# Reading an antibody interface on pullulanase

The binder, an antibody Fv, covers a patch of strands and an adjoining loop on a pullulanase from Bacillales. The strands mix charged and aliphatic side chains, while the loop displays an arginine, an aspartate and a run of hydrophobic residues.

Target sequence, possibly a single domain of the enzyme: MLAISSYTVEQIRDPFGIIAGNRYEFMINLEIPEEDELYSENGVSVRAVVKEADGEVSIVTYDVMETTTQRILEFDLEDDEEEELAAFCKEHLPEG

Starting binder: VH: EVQLVESGGGLVQPGGSLRLSCAASGFLVRYYYIHWVRQAPGKGLEWVASINHDFDFTSYADSVKGRFTISADTSKNTAYLQMNSLRAEDTAVYYCARIHNNGFGYWGQGTLVTVSS VL: DIQMTQSPSSLSASVGDRVTITCRASQSVNKYFAWYQQKPGKAPKLLIYSIDSLESGVPSRFSGSRSGTDFTLTISSLQPEDFATYYCQQEGNYLATFGQGTKVEIK

Computed backbone of the complex, before any changes:
């Protein structure tokens, strides 16, 4: 279960219509307990690019990173955490 | 925070070449349209070229086709404008810009290119 | 290629005046139409996107509208800080095009 503290989102605009659907870039700050292997004193964030078509949201790619340094952490989210991430992004899409 | 920083401008003779860089931070260059826009001294804005790396898309103004090449290096989060066969009319401040909303919402500070004997 | 013709090329106005700048597209454009303000020595600043939407931080005295292929930027009550050059711009058909600019001077 992801403990999300804050986020930002921007729609990736496609004025030339090269791809179908919509894409968004999320930067999501997490709260990680000190005992967790993912913990970092620099904070932990997920940068995610998601796509939306016909109300369906899926993750194109993501990176787990330190918040302050933006250093990529070599961690993969579990399947249920990826589902939680996609659901969060779906609920927080900007109106356009 | 989103930032764009242009570099590589300078003085070059006609027929010469320069490569401009647009170093980006606060976003991943590979997923966004990046544009080059130039402005000759005392003149208006002229769009030059656009790239979206993830879409494998580039486009150019007629005035620069065949002479300029836009590219991106995703590992350096940087876009480039390779300018060949430079002419006096290419003298301008060159800006890179990123789309934000449905317009060019983020701009760099510009880099001056002077093409003169 | 779409041509963007701005008028006037320059204008003089007093503080408090209503200012209107027009941009005509040579063919139909979609909603990817924007207005920019540029002050000397500075990069352009996005004012209006999607024809009539104000960018964050832009005063409400600025507005955009469209009638067919004619686009209008209006400053309802000109302020001293609005002395600048204004550009229209469209994106479409794999190209972007700016108008030639309108310089607004204080009378």
């Amino acid at each position: 279960m992801l403990a999300i503290s804050s986020y930002t989102v921007e729609q990736i605009r496609d004025p030339f219509g090269i791809i179908a659907g919509n894409r968004y870039e999320f930067m999501i700050n997490l709260e990680i307990p000190e005992e967790d292997e993912l913990y970092s004193e620099n904070g932990v964030s997920v940068r995610a690019v998601v796509k939306e078509a016909d109300g369906e949201v899926s993750i194109v790619t993501y990176d787990v990173m330190e918040t302050t340094t933006q250093r990529i952490l070599e961690f993969d989210l579990e399947d249920d955490e990826e589902e939680e991430l996609a659901a969060f992004c779906k609920e927080h899409l900007p109106e356009g | 925070e989103v930032q764009l920083v242009e570099s590589g401008g300078g003085l070059v003779q006609p027929g010469g070449s320069l490569r401009l860089s647009c170093a980006a931070s606060g976003f991943l260059v590979r997923y966004y349209y990046i544009h080059w826009v130039r402005q000759a001294p005392g003149k208006g804005l002229e769009w030059v070229a656009s790239i979206n790396h993830d879409f494998d898309f580039t486009s150019y103004a007629d005035s620069v086709k065949g002479r300029f090449t836009i590219s991106a290096d995703t590992s350096k989060n940087t876009a480039y404008l390779q300018m060949n066969s430079l002419r006096a009319e290419d003298t301008a401040v060159y800006y890179c810009a990123r789309i934000h909303n449905n317009g060019f919402g983020y701009w760099g500070q510009g880099t001056l290119v002077t093409v003169s004997s | 290629d779409i041509q963007m013709t701005q008028s006037p090329s320059s204008l003089s106005a007093s503080v408090g005046d209503r200012v209107t700048i027009t941009c005509r597209a040579s063919q139909s454009v979609n909603k990817y139409f924007a207005w920019y303000q540029q002050k000397p020595g500075k990069a352009p600043k996005l004012l209006i996107y999607s024809i009539d939407s104000l960018e964050s931080g832009v005063p409400s005295r600025f507005s955009g509208s469209r009638s067919g292929t004619d686009f209008t930027l209006t400053i309802s009550s000109l302020q001293p800080e609005d002395f600048a050059t204004y550009y229209c711009q469209q994106e479409g058909n794999y190209l972007a095009t700016f108008g030639q600019g309108t310089k607004v001077e204080i009378k």

All structures and binding effects here are computed, not measured. Numbering is sequential along each chain. Binder residues carry VH or VL, and unprefixed residues belong to the target. Each candidate is built on the current lead and compared with it.

## CDR-H2 beside Arg23

The VH D54L variant is predicted to show stronger binding than the starting design. VH Asp54 forms a salt bridge with Arg23, whereas the leucine only grazes Ile12 and Val49. The new contacts of note lie in CDR-H1: VH Arg30 pairs with Asp63, VH Tyr31 rests against Glu25, and VH Tyr32 hydrogen-bonds to Glu10.

An exposed salt bridge can be worth little once the cost of shedding water is paid, and giving this one up may let the neighboring loop settle. This candidate becomes the current lead.

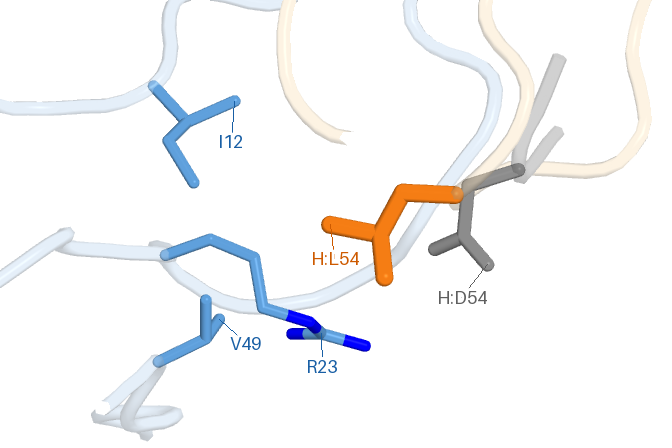
VH D54L near target Ile12, Arg23 and Val49, with the old side chain gray, the new one orange and the target's residues blue. The close-ups each come from a single predicted structure, whose polar contacts are dashed; the text goes by what most predictions agree on, which may be fewer bonds.

## CDR-H3, CDR-H1 and their neighbors

VH I99L, when placed in the current lead, favorably shifts predicted binding. Both isomers lie against Arg13 and Pro15. Elsewhere, VH Arg30 gains a hydrogen bond to Thr61 and VH Tyr31 bonds to the backbone of Arg47 and Asp63, while VH Tyr33 and VH Phe55 stop packing against Asp14. Moving the side-chain branch away from the backbone may subtly reseat the binder. The mutation is carried forward.

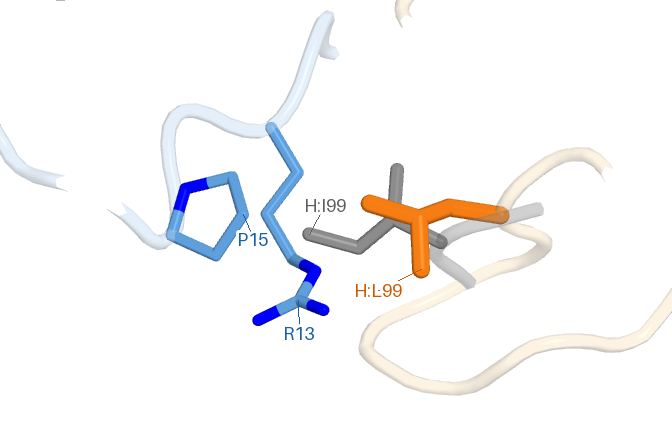
VH I99L beside target Arg13 and Pro15.

If VH N102K and VL L95Y are introduced together, binding is expected to weaken greatly. In the lead, VH Asn102 touches and hydrogen-bonds to Arg13, and VL Leu95 just brushes Phe16. The candidate cannot be placed on the target with confidence. Lysine could repel Arg13, or tyrosine could crowd the area near Phe16, but the pair cannot be separated. Both are dropped.

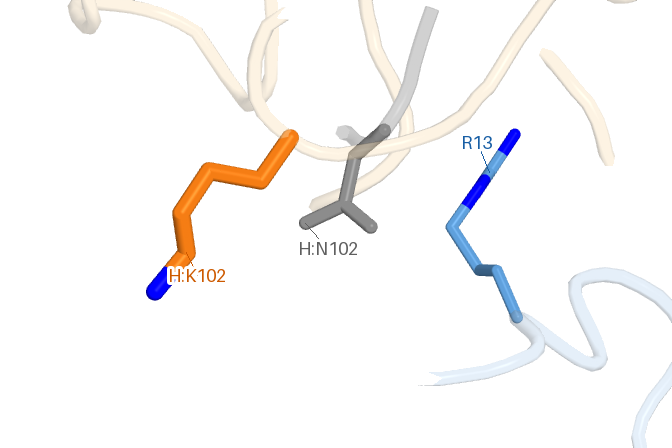
VH N102K near target Arg13, with the variant laid onto the earlier design's pose.

The VH R30H/G103D variant is likely, by the prediction, to bind far less avidly than the current lead. Histidine keeps a hydrogen bond to Asp63 but lacks arginine's salt bridge and its bond to Thr61, as might be expected of a shorter, mostly neutral side chain. VH position 103 has no lasting target contact as glycine or aspartate. Either mutation could be responsible, and neither is kept.

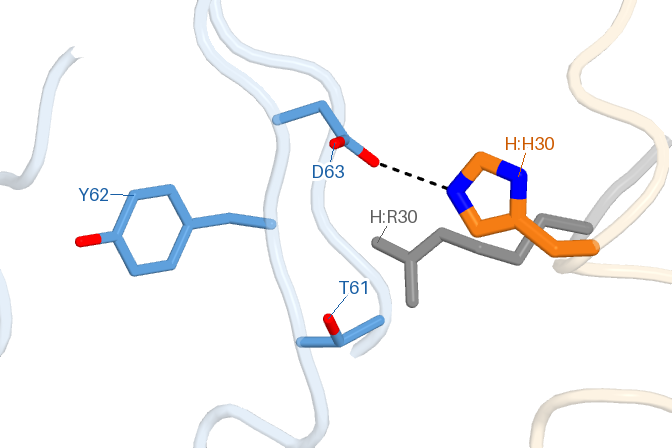
VH R30H near target Thr61, Tyr62 and Asp63.

The VH G103Y mutant looks like a large step backward in the modelling. Like the glycine, the tyrosine makes no steady contact with the target. Packing grows around Asp14, Pro15 and Phe16, but VH Arg30 loses its bond to Thr61 and VH Tyr31 its bonds to the target backbone. A bulky ring here may disturb the binder's own loops and shift the pose. The lead is unchanged.

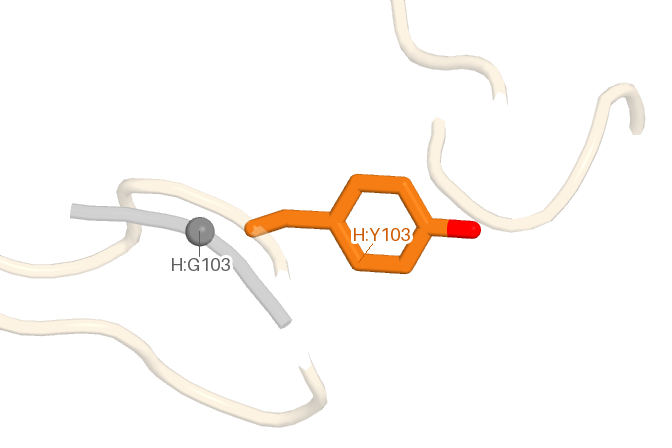
VH G103Y, with no target residue close enough to be drawn.

If VH Y31F were made, predicted binding would be essentially untouched. The ring still lies against Glu25, Arg47, Val49 and Thr61, but the hydrogen bonds to Asp63 and the Arg47 backbone disappear. VH Tyr33 and VH Phe55 regain Asp14, while VH Leu54 leaves Val49. Ring packing seems to supply most of this position's value, though the other shifts may compensate for the missing hydroxyl. The lead keeps tyrosine.

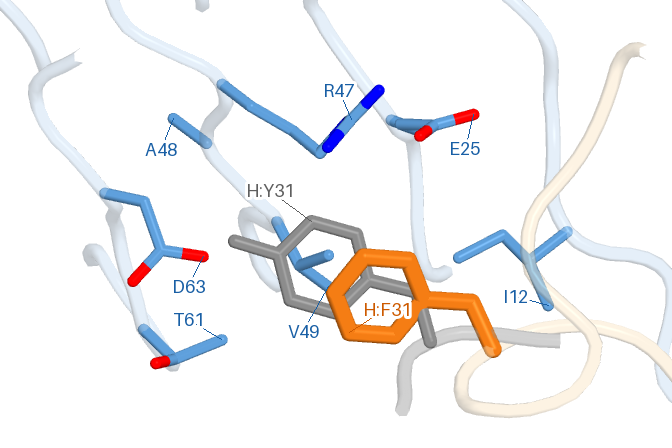
VH Y31F among target Ile12, Glu25, Arg47, Ala48, Val49, Thr61 and Asp63.

The VH N101S/G103Y variant is predicted to show much weaker binding than the current lead. Asparagine and serine at VH 101 both make only glancing contact with Arg13, and VH Tyr103 again has no steady partner. VH Tyr31 once more loses its bonds to the target backbone. Since VH G103Y fares very badly alone, it could explain the result, and serine evidently does not rescue it. Neither is retained.

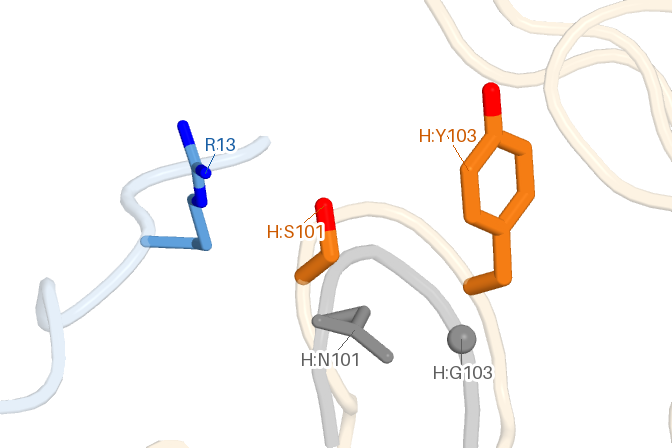
VH N101S/G103Y, shown with target Arg13.

VH Y31M, when placed in the current lead, shifts predicted binding sharply for the worse. The tyrosine's broad contact with the strands gives way to a complex with no reliable pose. Methionine is hydrophobic, but flexible and without a flat face. Because phenylalanine is tolerated, the inference is that this site needs an aromatic ring. Tyrosine stays.

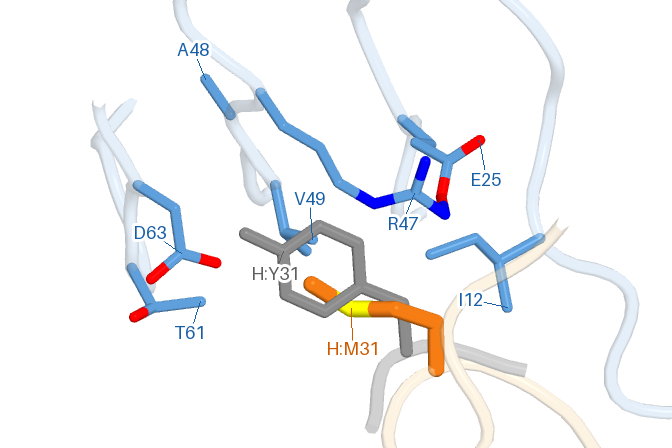
VH Y31M among target Ile12, Glu25, Arg47, Ala48, Val49, Thr61 and Asp63.

## The loop from Arg13 to Ile19

If VH F55Y/G103E is introduced, binding is expected to improve. VH Phe55 packs against Ile18, Ile19 and Arg23. Tyrosine keeps the isoleucines and hydrogen-bonds to Arg23, a good match for a site where a hydrophobic patch meets a charge. VH Glu103 has no steady target contact. VH Trp47 and VH Ser59 close on Phe16 and VH Tyr33 on Asp14, while VH Asn102 loses a hydrogen bond to Arg13 and VL Tyr94 leaves Ile18.

The new bond is an attractive explanation, but the credit belongs to the pair. The result also shows that VH 103 need not be glycine. Both mutations enter the current lead.

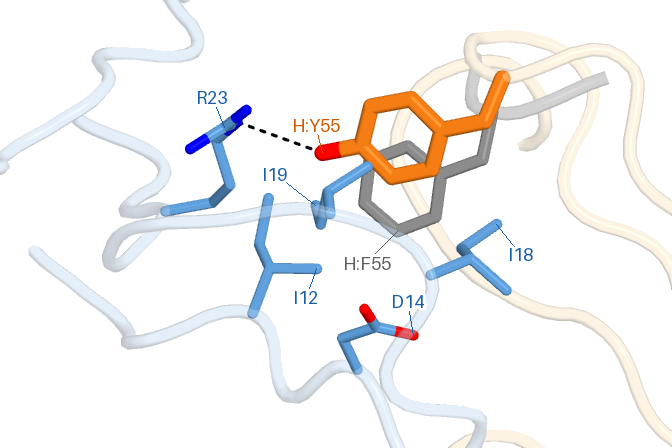
VH F55Y near target Ile12, Asp14, Ile18, Ile19 and Arg23.

The VL E91F/Y94N variant is expected to bind less avidly than the current lead. VL Glu91 forms a salt bridge with Arg13 and touches Pro15; phenylalanine reaches Pro15 and Phe16 but gives up the charge pair. At VL 94, a ring resting on Phe16 becomes an asparagine that merely skims Phe16 and Ile18. VH Trp47 and VH Ser59 also leave Phe16, though VH His35 arrives. The added hydrophobic contact apparently fails to repay the losses, and both mutations are discarded.

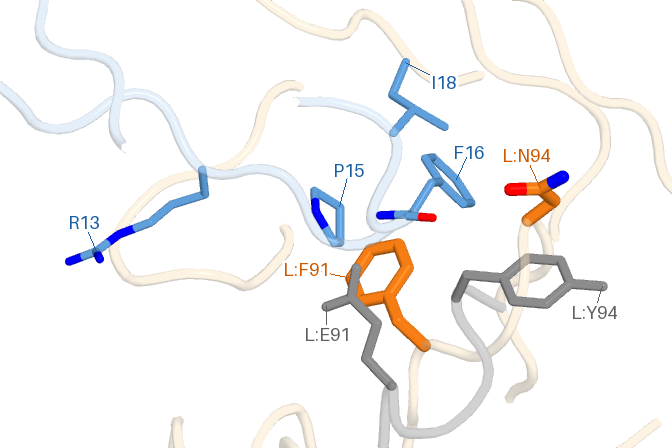
VL E91F/Y94N near target Arg13, Pro15, Phe16 and Ile18.

## Around Glu10 and Glu25

The double mutant VH Y32P with VL Y32R looks like a major setback in the computation. VH Tyr32 hydrogen-bonds to Glu10 and Glu25 and packs against them and Ile12, while VL Tyr32 lies against Arg13. No dependable pose emerges for the candidate. Proline removes the ring and hydroxyl and constrains the backbone, and arginine brings like charge toward Arg13. Either might suffice, and both tyrosines remain.

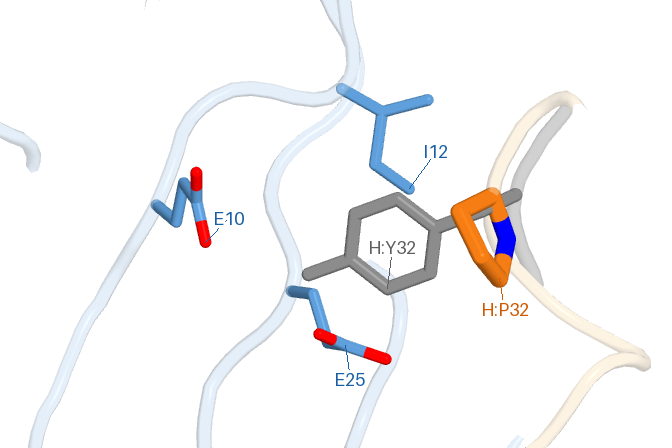
VH Y32P near target Glu10, Ile12 and Glu25.

If VH R98K were made, predicted binding would be severely compromised. VH Arg98 forms a salt bridge with Glu10, and with lysine the binding pose becomes uncertain. Charge alone is therefore probably insufficient. Arginine's longer reach and planar guanidinium may be needed to engage Glu10 or support the base of CDR-H3. Arginine is retained.

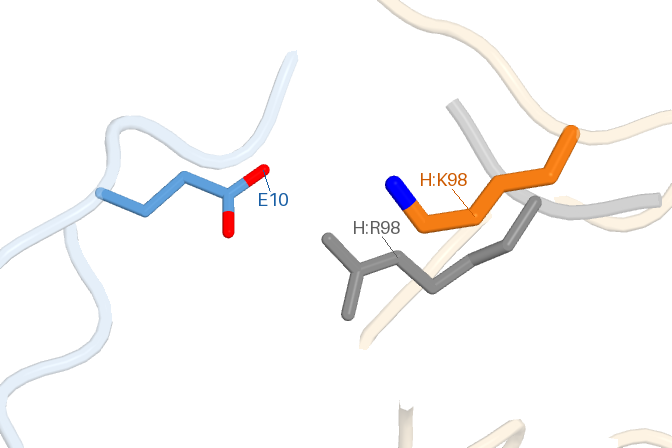
VH R98K beside target Glu10.

## Aromatic side chains across the interface

The VH Y31F/Y55F variant is predicted to show weaker binding than the current lead. VH Phe31 loses the tyrosine's hydrogen bonds and now touches only Val49 and Thr61. VH Phe55 packs against Asp14, Ile19 and Arg23 but cannot hydrogen-bond to the arginine. VH Leu28 also leaves Asp63 and Met65, and VH Arg30 loses its bond to Thr61.

The earlier neutral result for VH Y31F points toward the VH 55 hydroxyl. That result comes from a different lead, however, so both losses may matter here. The lead is unchanged.

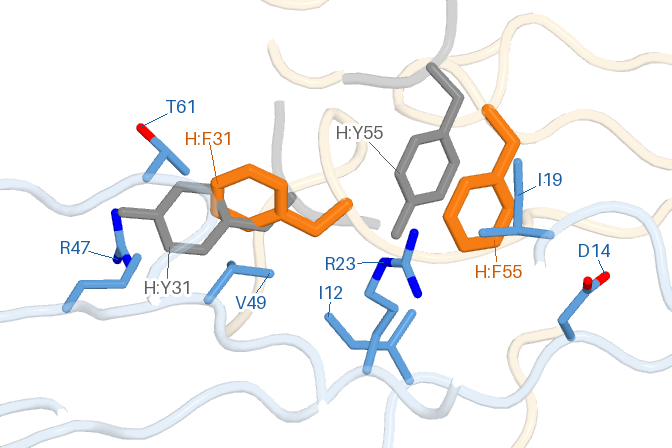
VH Y31F/Y55F near target Ile12, Asp14, Ile19, Arg23, Arg47, Val49 and Thr61.

VH N102F, when placed in the current lead, leaves predicted binding about where it was. Phenylalanine preserves the packing and backbone hydrogen bond with Arg13 and adds contact with Gln11. A bond made through the backbone can survive a change of side chain, which may explain the tolerance. The lead keeps asparagine.

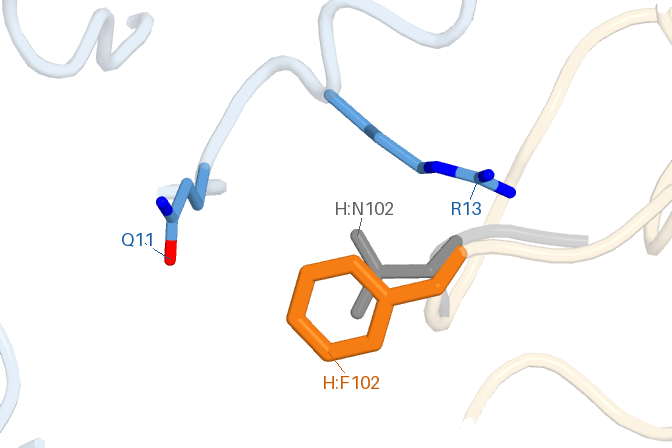
VH N102F beside target Gln11 and Arg13.

If VL Y94F is introduced, binding is expected to weaken greatly. The tyrosine packs against Phe16, and phenylalanine keeps that contact while adding Ile18. The contacts do not explain the loss, since the hydroxyl has no identified partner on the target. The mutation is not adopted.

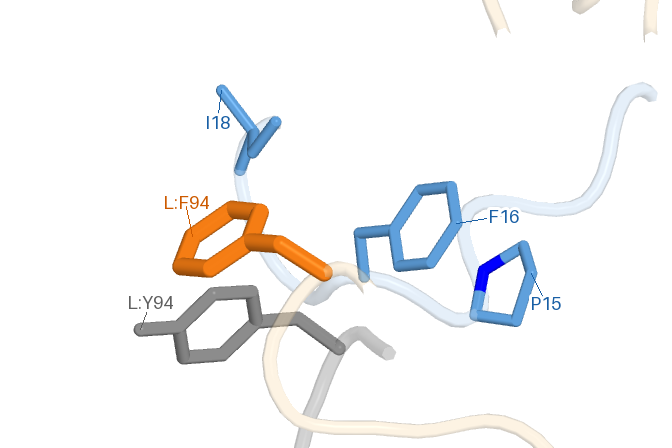
VL Y94F near target Pro15, Phe16 and Ile18.

## What the target asks of a binder

The best design overall carries VH D54L/F55Y/I99L/G103E and an unchanged VL. It is predicted to bind far better than the start, with a confidently modelled interface.

Final binder: VH: EVQLVESGGGLVQPGGSLRLSCAASGFLVRYYYIHWVRQAPGKGLEWVASINHLYDFTSYADSVKGRFTISADTSKNTAYLQMNSLRAEDTAVYYCARLHNNEFGYWGQGTLVTVSS VL: DIQMTQSPSSLSASVGDRVTITCRASQSVNKYFAWYQQKPGKAPKLLIYSIDSLESGVPSRFSGSRSGTDFTLTISSLQPEDFATYYCQQEGNYLATFGQGTKVEIK

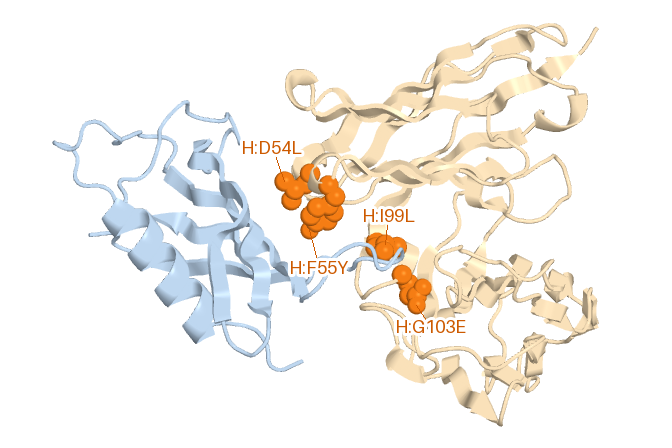
The whole final complex, with the target pale blue, the binder pale orange and side chains that differ from the start as orange spheres.

On the strands, the predictions favor arginine at VH 98 for Glu10 and an aromatic ring at VH 31 over Val49 and Thr61. They also support keeping VH Arg30 for Asp63 and VH Tyr32 for Glu10 and Glu25, although these are changed only in pairs. At VH 54, leucine, which ends up against Val60 and Thr61, is preferred to aspartate.

Along the loop, they favor leucine at VH 99 against Arg13 and Pro15, and tyrosine at VL 94 on Phe16, which VH Tyr33 and VH Phe57 also cover. VL Glu91 and VL Tyr32 attend to Arg13. VH Tyr55, together with VH Glu103, is favored for spanning Ile18, Ile19 and Arg23, while VH 102 accepts asparagine or phenylalanine.

The predictions argue against tyrosine at VH 103, methionine at VH 31 and, more tentatively, new positive charge near Arg13. Even mutations that look conservative, such as VH R98K and VL Y94F, are best avoided on this surface.